# Mutational analysis of a minibinder against a DUF2769 domain-containing protein

Target sequence: MDRFQEEYTRIMAMDKIEMQEEVKRLSEDCACPSCPSYKECDEKLFCILGESKCIKDEKGCLCPTCLVASTLGIGISRNFYCTRGSEMDQRTKP

Starting binder sequence: QSERELHEEALRKLIRLVDAGEFTEEAIDELAREYRSRGISPEVMEVLIRAAAGYKNMRAMGHSLEEFMRLVGKVLRRLALNMFLRVARQQ

Modelled complex:
């Protein structure tokens, strides 16, 4: 199991309150609000939480340099999580 | 040669690979081996490679290196932020 799968499993096993705090912590380092593709819809952490409800256009992707994506060992071979789905979504789709 | 200058040199070479269309796993591994032997830690090397990969993605969407480096400066916190800004000014 790679670095991302270990962290994803840990996060998904958390109860609701723990997960909210972990998401809040990760959100402090999330690069999505600075990304050219970003639209302000009170969303971020698309790599974990999944596809955006309002971002429809791919105007650039900062995921390789994102601290969250880097820590999780993702954002290189897969990108544009905001329009294409989370890392898990992309790993589980052909 | 200072540690900062070595990091900047490595990043410039990675950026050149992107601009030349030669940002391949083989070319990256060769540069990584060279700069690790010259003292760049694996952690720093990963950051430099990720910066170049981010530039590749942004370049594909029509963004300049300067524009990319300004955006990266807003989001990076673990390494000397000014390293990336200095590379952009020299390009």
């Amino acid at each position: 199991m790679d670095r991302f799968q270990e962290e994803y499993t840990r996060i998904m096993a958390m109860d609701k309150i723990e997960m909210q705090e972990e998401v809040k912590r990760l959100s402090e380092d999330c690069a999505c609000p600075s990304c050219p593709s970003y639209k302000e819809c009170d969303e971020k952490l698309f790599c974990i939480l999944g596809e955006s409800k309002c971002i429809k256009d791919e105007k650039g992707c900062l995921c390789p340099t994102c601290l969250v994506a880097s820590t999780l060992g993702i954002g290189i071979s897969r990108n544009f999580y905001c329009t294409r789905g989370s890392e898990m979504d992309q790993r589980t789709k052909p | 040669q200072s540690e900062r200058e070595l990091h900047e040199e490595a990043l410039r070479k990675l950026i050149r690979l992107v601009d030349a269309g030669e940002f391949t796993e083989e070319a990256i591994d060769e540069l990584a081996r060279e700069y690790r032997s010259r003292g760049i830690s694996p952690e720093v090397m990963e950051v430099l490679i990720r910066a170049a990969a981010g530039y590749k993605n942004m370049r594909a969407m029509g963004h300049s290196l300067e524009e990319f480096m300004r955006l990266v400066g807003k989001v990076l916190r673990r390494l000397a932020l000014n390293m990336f800004l200095r590379v952009a000014r020299q390009q």

The target was a DUF2769 domain-containing protein from Methanobacteriales. The 91-residue binder initially met it mainly through helices 3 and 4, which covered target P64 and T65 on a helix and target P36, K59, G60 and L62 in loops. All structures and binding effects described here were predicted by computation, not measured.

Each round mutated the working design, the best sequence up to that point. Residues belong to the binder unless labelled as the target's.

## Round 1: M61→N + V75→L

M61 in helix 3 lay against target K59, G60 and F80, while V75 in helix 4 grazed target T65. The binder bearing both mutations was predicted to bind better than the start and became the working design.

L75 reached target A31 and L62, plausibly improving hydrophobic packing. N61 left target F80 to N57, which also gained a hydrogen bond to the target C61 backbone. Either mutation could have been responsible.

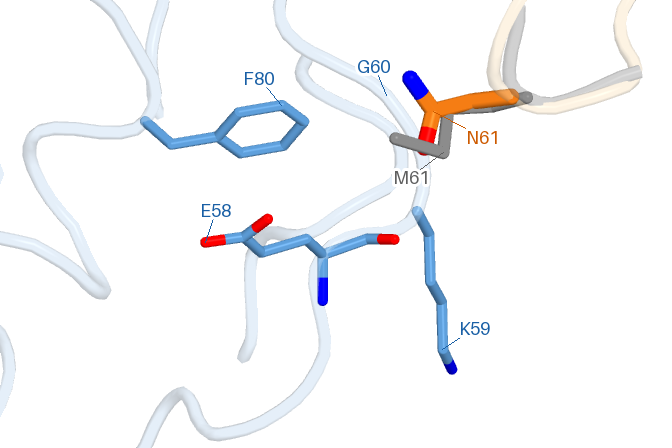
M61→N beside target K59, G60 and F80, with the old side chain gray, the new one orange and target residues blue. Throughout, dashed lines are the polar contacts of just the one model drawn; the description keeps to bonds found in a majority of the models.

## Round 2: E46→T + M58→Q

In helix 3, E46 formed a salt bridge with target R3, and M58 contacted target P36, G60 and L62. The pair greatly hindered predicted binding and was discarded.

No reliable pose emerged. Removing the charge pair, making a nonpolar contact polar, or both may have been the cause.

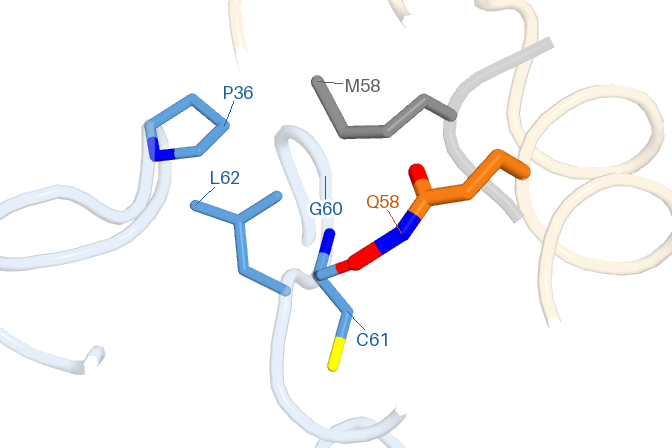
M58→Q with target P36, G60, C61 and L62.

## Round 3: L79→V

L79 in helix 4 rested on target T65 and L67. Valine left the binder roughly on par with the working design in predicted binding and was not adopted.

V79 made no stable contact. Packing by A53 and L76 also lapsed, as did a salt bridge from R78 to target D29, suggesting that these interactions were dispensable here.

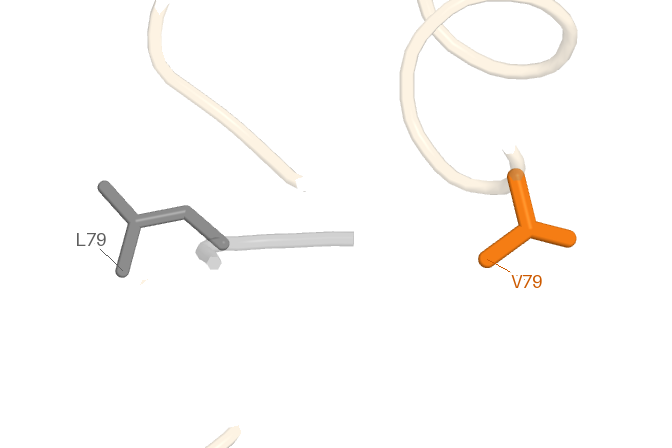
L79→V, with the old binder overlaid on the new pose and no target residue near enough to draw.

## Round 4: R50→A

R50 in helix 3 hydrogen-bonded to the target backbone at P64 and I74 and lay against target P64, S70 and I76. Binding was computed for the alanine variant, which fared far worse and was dropped.

The binder could no longer be placed with confidence. Arginine probably anchored it by donating hydrogen bonds to backbone carbonyls, which a methyl group cannot do.

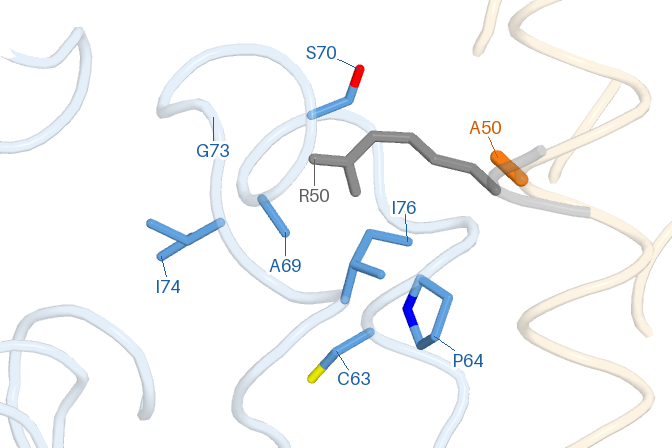
R50→A with target P64, S70, I74 and I76.

## Round 5: R50→G + L71→M + L75→V + L76→I

R50 held the target backbone, while in helix 4, L71 touched target P36, L75 target A31 and L62, and L76 target T65. The mutant was predicted to bind far worse than the working design and was rejected.

G50 and I76 only brushed the target, V75 lost target L62, and M71 gained it. Given round 4, the missing arginine was the likeliest cause, although the other mutations may have contributed.

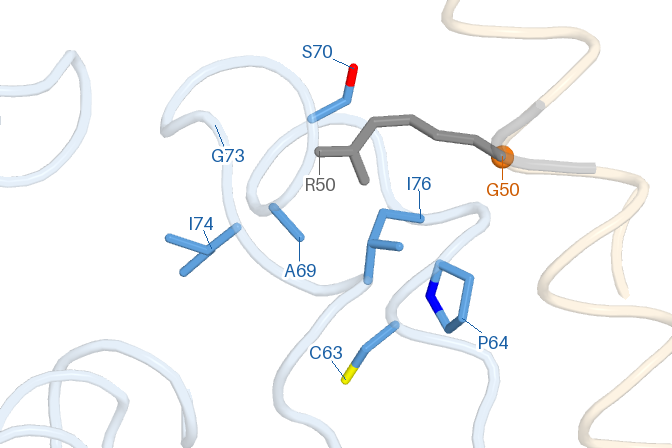
R50→G with target P64, S70, I74 and I76.

## Round 6: L75→N

L75 sat against target A31 and L62. For this binder, asparagine helped predicted binding and was carried forward.

N75 contacted target T65 and hydrogen-bonded to it, while L71 lost target P36. Pairing an amide with the threonine hydroxyl apparently outweighed the lost nonpolar contacts.

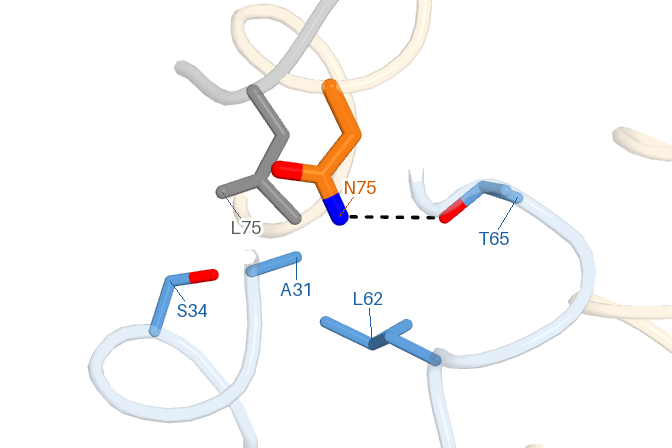
L75→N with target A31, S34, L62 and T65.

## Round 7: F23→L + V72→Y + N75→T + R78→E

Loop residue F23 touched target I76. In helix 4, V72 and N75 met target T65, and R78 skimmed target E28, D29 and L67. In modelled binding, the mutant was inferior to the working design and was set aside.

T75 preserved the hydrogen bond to target T65, and Y72 added one to the target C61 backbone. However, L23 and E78 made no stable contact, and M58 and F68 lost target L62. Poorer packing or repulsion between E78 and the acidic target residues may have outweighed the new bond.

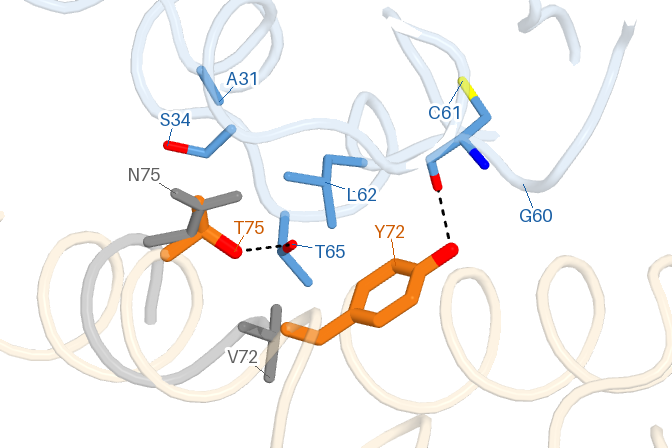
N75→T and V72→Y with target C61, L62 and T65.

## Round 8: H63→R + R77→K

Loop residue H63 touched target P36 and hydrogen-bonded to the target K59 backbone, whereas R77 in helix 4 had no regular partner. When binding was computed, the pair hurt it and was not kept.

R63 retained the histidine's interactions, K77 stayed free, and M58 gained target C61. These contacts did not explain the decline.

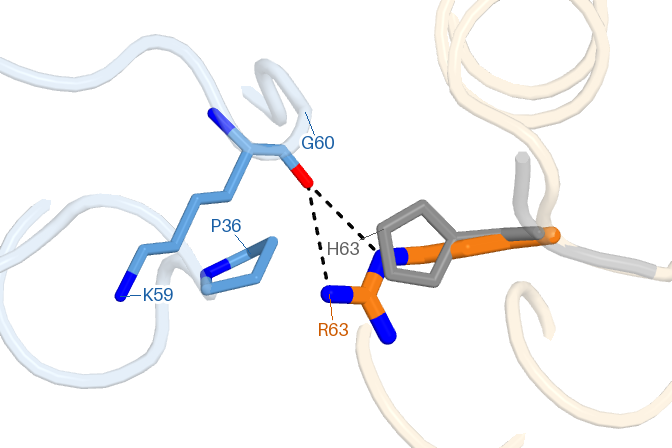
H63→R with target P36, K59 and G60.

## Round 9: H63→R + N75→R + N82→F + R86→N

H63 met target P36 and K59, and N75 bonded to target T65. Further along helix 4, N82 touched target L67, and R86 lay near the similarly charged target R3. The mutant was predicted to bind far worse and was discarded.

R63 kept the loop contacts, and R75 bonded to the side chain and backbone of target T65, but L76 and L79 lost that residue. F82 and N86 had no stable partners. The long R75 may have disturbed helix 4 packing, though its effect was not isolated.

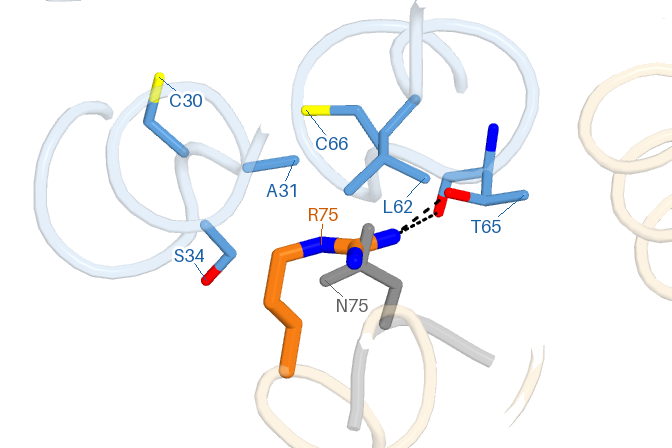
N75→R with target A31, L62, T65 and C66.

## Round 10: R38→Y

R38 in helix 2 had no persistent target contact. Tyrosine was about neutral for predicted binding, and the working design stood.

Y38 also stayed clear of the target, consistent with a position outside the interface.

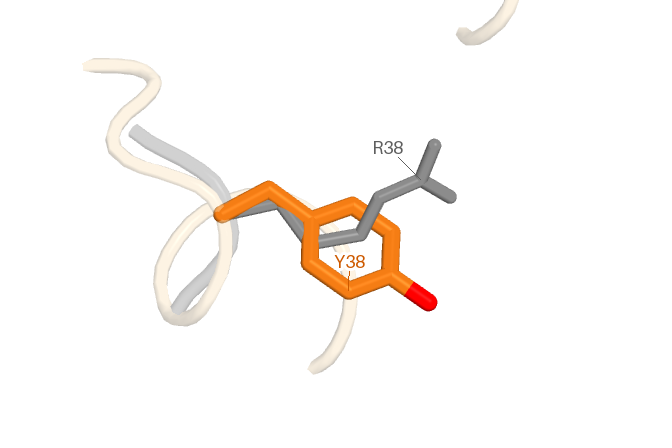
R38→Y, with no target residue close enough to show.

## Round 11: R50→Y + H63→I

Both residues hydrogen-bonded to the target backbone, R50 at target P64 and I74, and H63 at target K59. Their replacement made the binder far inferior in predicted binding and was rejected.

There was no dependable pose to inspect. A rigid tyrosine probably could not reproduce the bonding of arginine, although H63→I may have added to the loss.

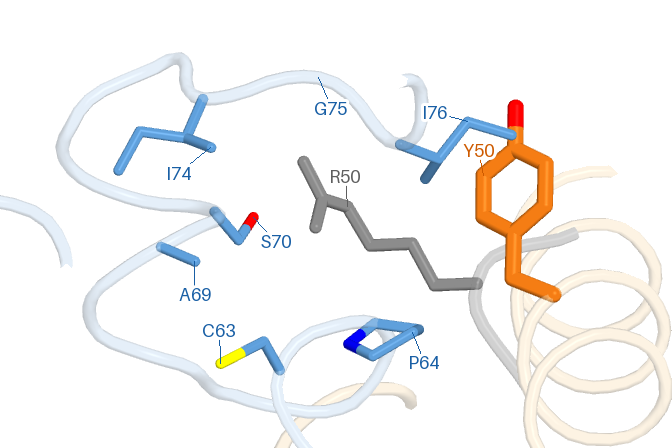
R50→Y with target P64, S70, I74 and I76.

## Round 12: M58→F + F68→V

M58 contacted target P36, G60 and L62, and F68 in helix 4 shared target L62. Binding was modelled for the pair, which hurt it and was dropped.

F58 added target C61, but V68 disengaged, and N57 and H63 lost their hydrogen bonds to the target backbone. The ring at position 58 may have fitted poorly against this target loop.

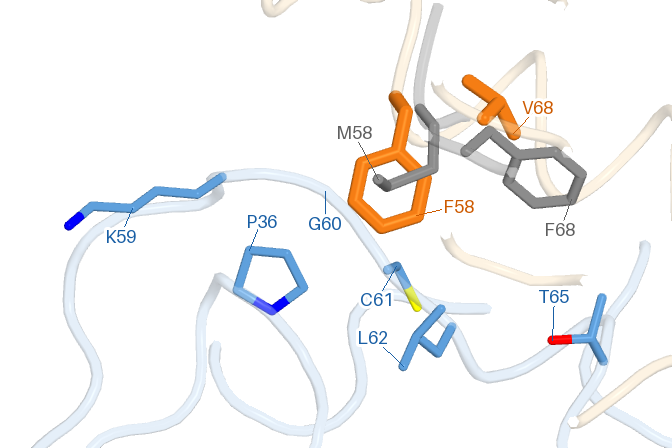
M58→F and F68→V with target P36, G60, C61 and L62.

## Round 13: A53→E

A53 in helix 3 sat against target P64 and I76. The binder bearing glutamate was predicted to bind worse than the working design, so alanine stayed.

E53 touched the same residues. A larger, charged side chain was probably ill suited to this nonpolar surface.

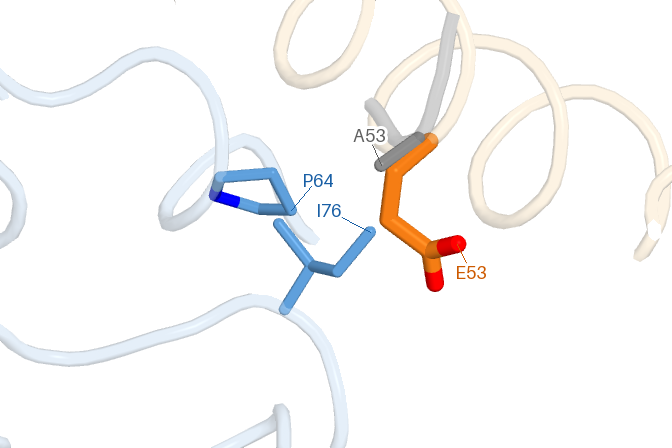
A53→E with target P64 and I76.

## Round 14: A53→L + R78→S

A53 adjoined target P64 and I76, and R78 lightly touched target E28, D29 and L67. The pair hindered predicted binding and was not retained.

L53 kept the alanine's partners, and S78 had none. Together with round 13, this suggested limited room at position 53, though removing a positive charge near the acidic target residues could also have mattered.

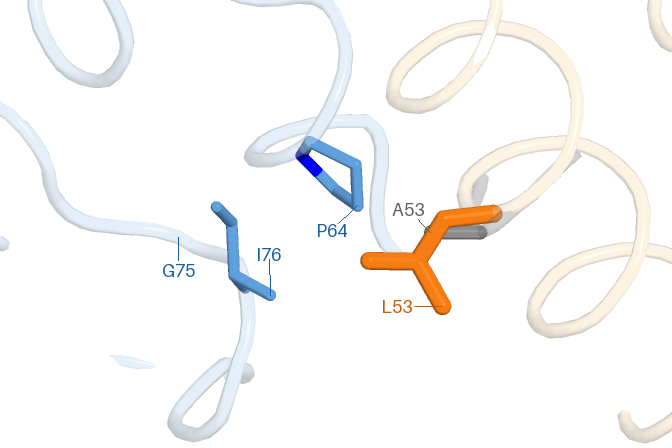
A53→L with target P64, G75 and I76.

## Round 15: M58→F

M58 lay against target P36, G60 and L62. Phenylalanine alone made the binder far inferior in computed binding and was rejected.

F58 lost target G60, N57 lost target C61, and A53 lost target P64, while V47 and L71 gained contacts. Flexible methionine seemed to fit where a ring rearranged the interface. The milder loss in round 12 hinted that F68→V had partly made room for the ring.

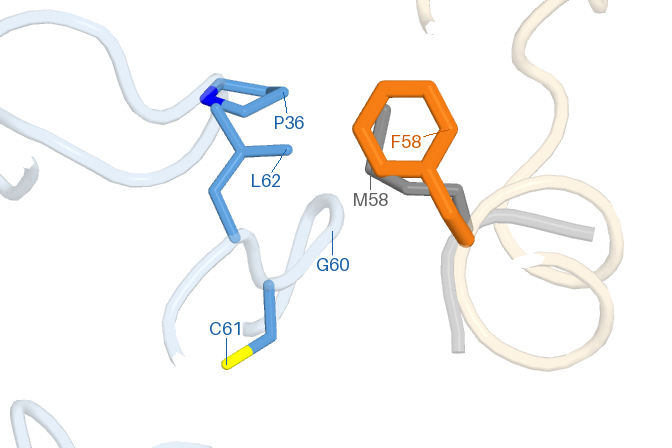
M58→F with target P36, G60, C61 and L62.

## Round 16: S41→D + L79→E

Loop residue S41 had no lasting contact, and L79 touched target T65 and L67. When modelled, these mutations hurt binding, and neither was kept.

Neither acidic residue engaged the target, and N75 exchanged its hydrogen bond to target T65 for contact with target A31. Since valine had been tolerated at position 79, added charge was a likelier cause than lost leucine packing.

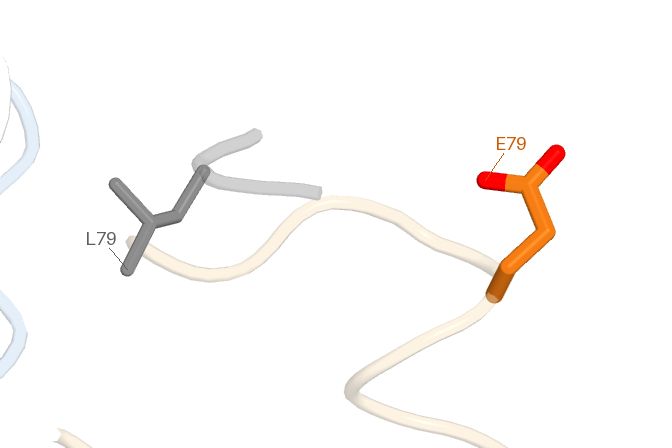
L79→E, with the old binder superposed on the new pose and no target residue within drawing range.

## Round 17: R50→Q + L76→S

R50 bonded to the target backbone at P64 and I74, and L76 rested on target T65. The double mutant was predicted to bind far worse and was discarded.

Q50 bonded to target S70 instead of the backbone, while positions 75, 76 and 79 all lost target T65. Glutamine appeared a poor substitute for the longer arginine, but L76→S may have shared responsibility.

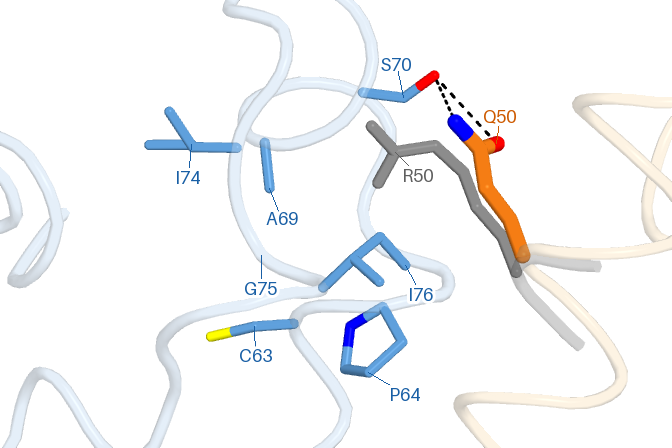
R50→Q with target P64, S70, I74 and I76.

## Round 18: G54→M + H63→G + N75→L + R86→T

G54 in helix 3 made only glancing contact with target C61, P64 and T65. H63 bonded to target K59 and N75 to target T65, and R86 lay near target R3. The combination helped predicted binding and became the working design.

The pose shifted. M54 covered target L62, P64 and T65, and T86 hydrogen-bonded to target S70 and the target T71 backbone. E25 gained a salt bridge with target R78, and I49 reached target I76. Added packing, new polar contacts and relief of charge repulsion plausibly outweighed the hydrogen bonds lost at positions 63 and 75, but no single mutation could be credited.

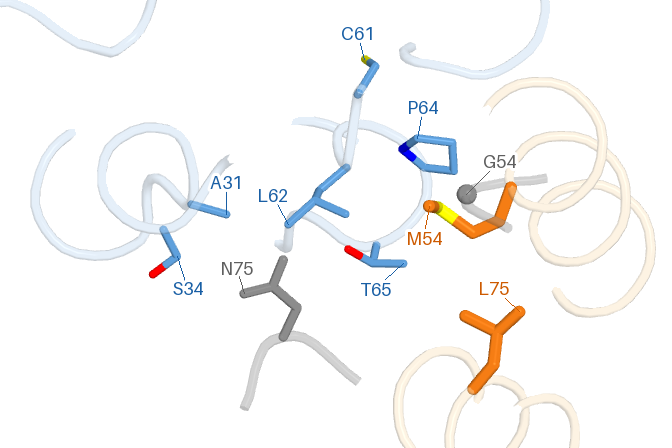
G54→M and N75→L with target A31, L62, P64 and T65.

## The final design and the target's preferences

The round 18 design was the best overall: QSERELHEEALRKLIRLVDAGEFTEEAIDELAREYRSRGISPEVMEVLIRAAAMYKNMRANGGSLEEFMRLVGKLLRRLALNMFLTVARQQ

It carried G54→M + M61→N + H63→G + V75→L + R86→T relative to the start. Its predicted binding was far better, and its interface was modelled with confidence.

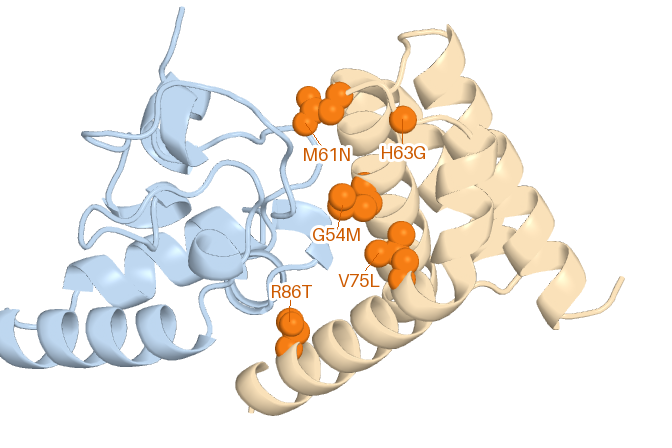
The final complex, with the target pale blue, the binder pale orange and side chains that differ from the start as orange spheres.

The predictions most consistently favored arginine at binder position 50, which in the final design bonded to the target backbone at P64, A69 and I74. Every variant lacking it fared far worse. They also favored a small A53 against target P64 and, at least before the pose shifted, a flexible M58.

Other favored features were supported only in combination or by the final contacts. These were nonpolar M54 over target L62, P64 and T65, the amides N57 and N61 along the target loop backbone, and a hydroxyl at position 86 beside target S70 and T71. Around them, E25, E46 and R89 paired with target R78, R3 and D29, respectively. Position 75 depended on context: asparagine outperformed leucine in a direct comparison, yet leucine returned in the best combination.

The predictions argued against replacing R50, placing a ring at position 58, or adding charge and probably bulk at position 53. More tentatively, they disfavored acidic residues at binder positions 78 and 79.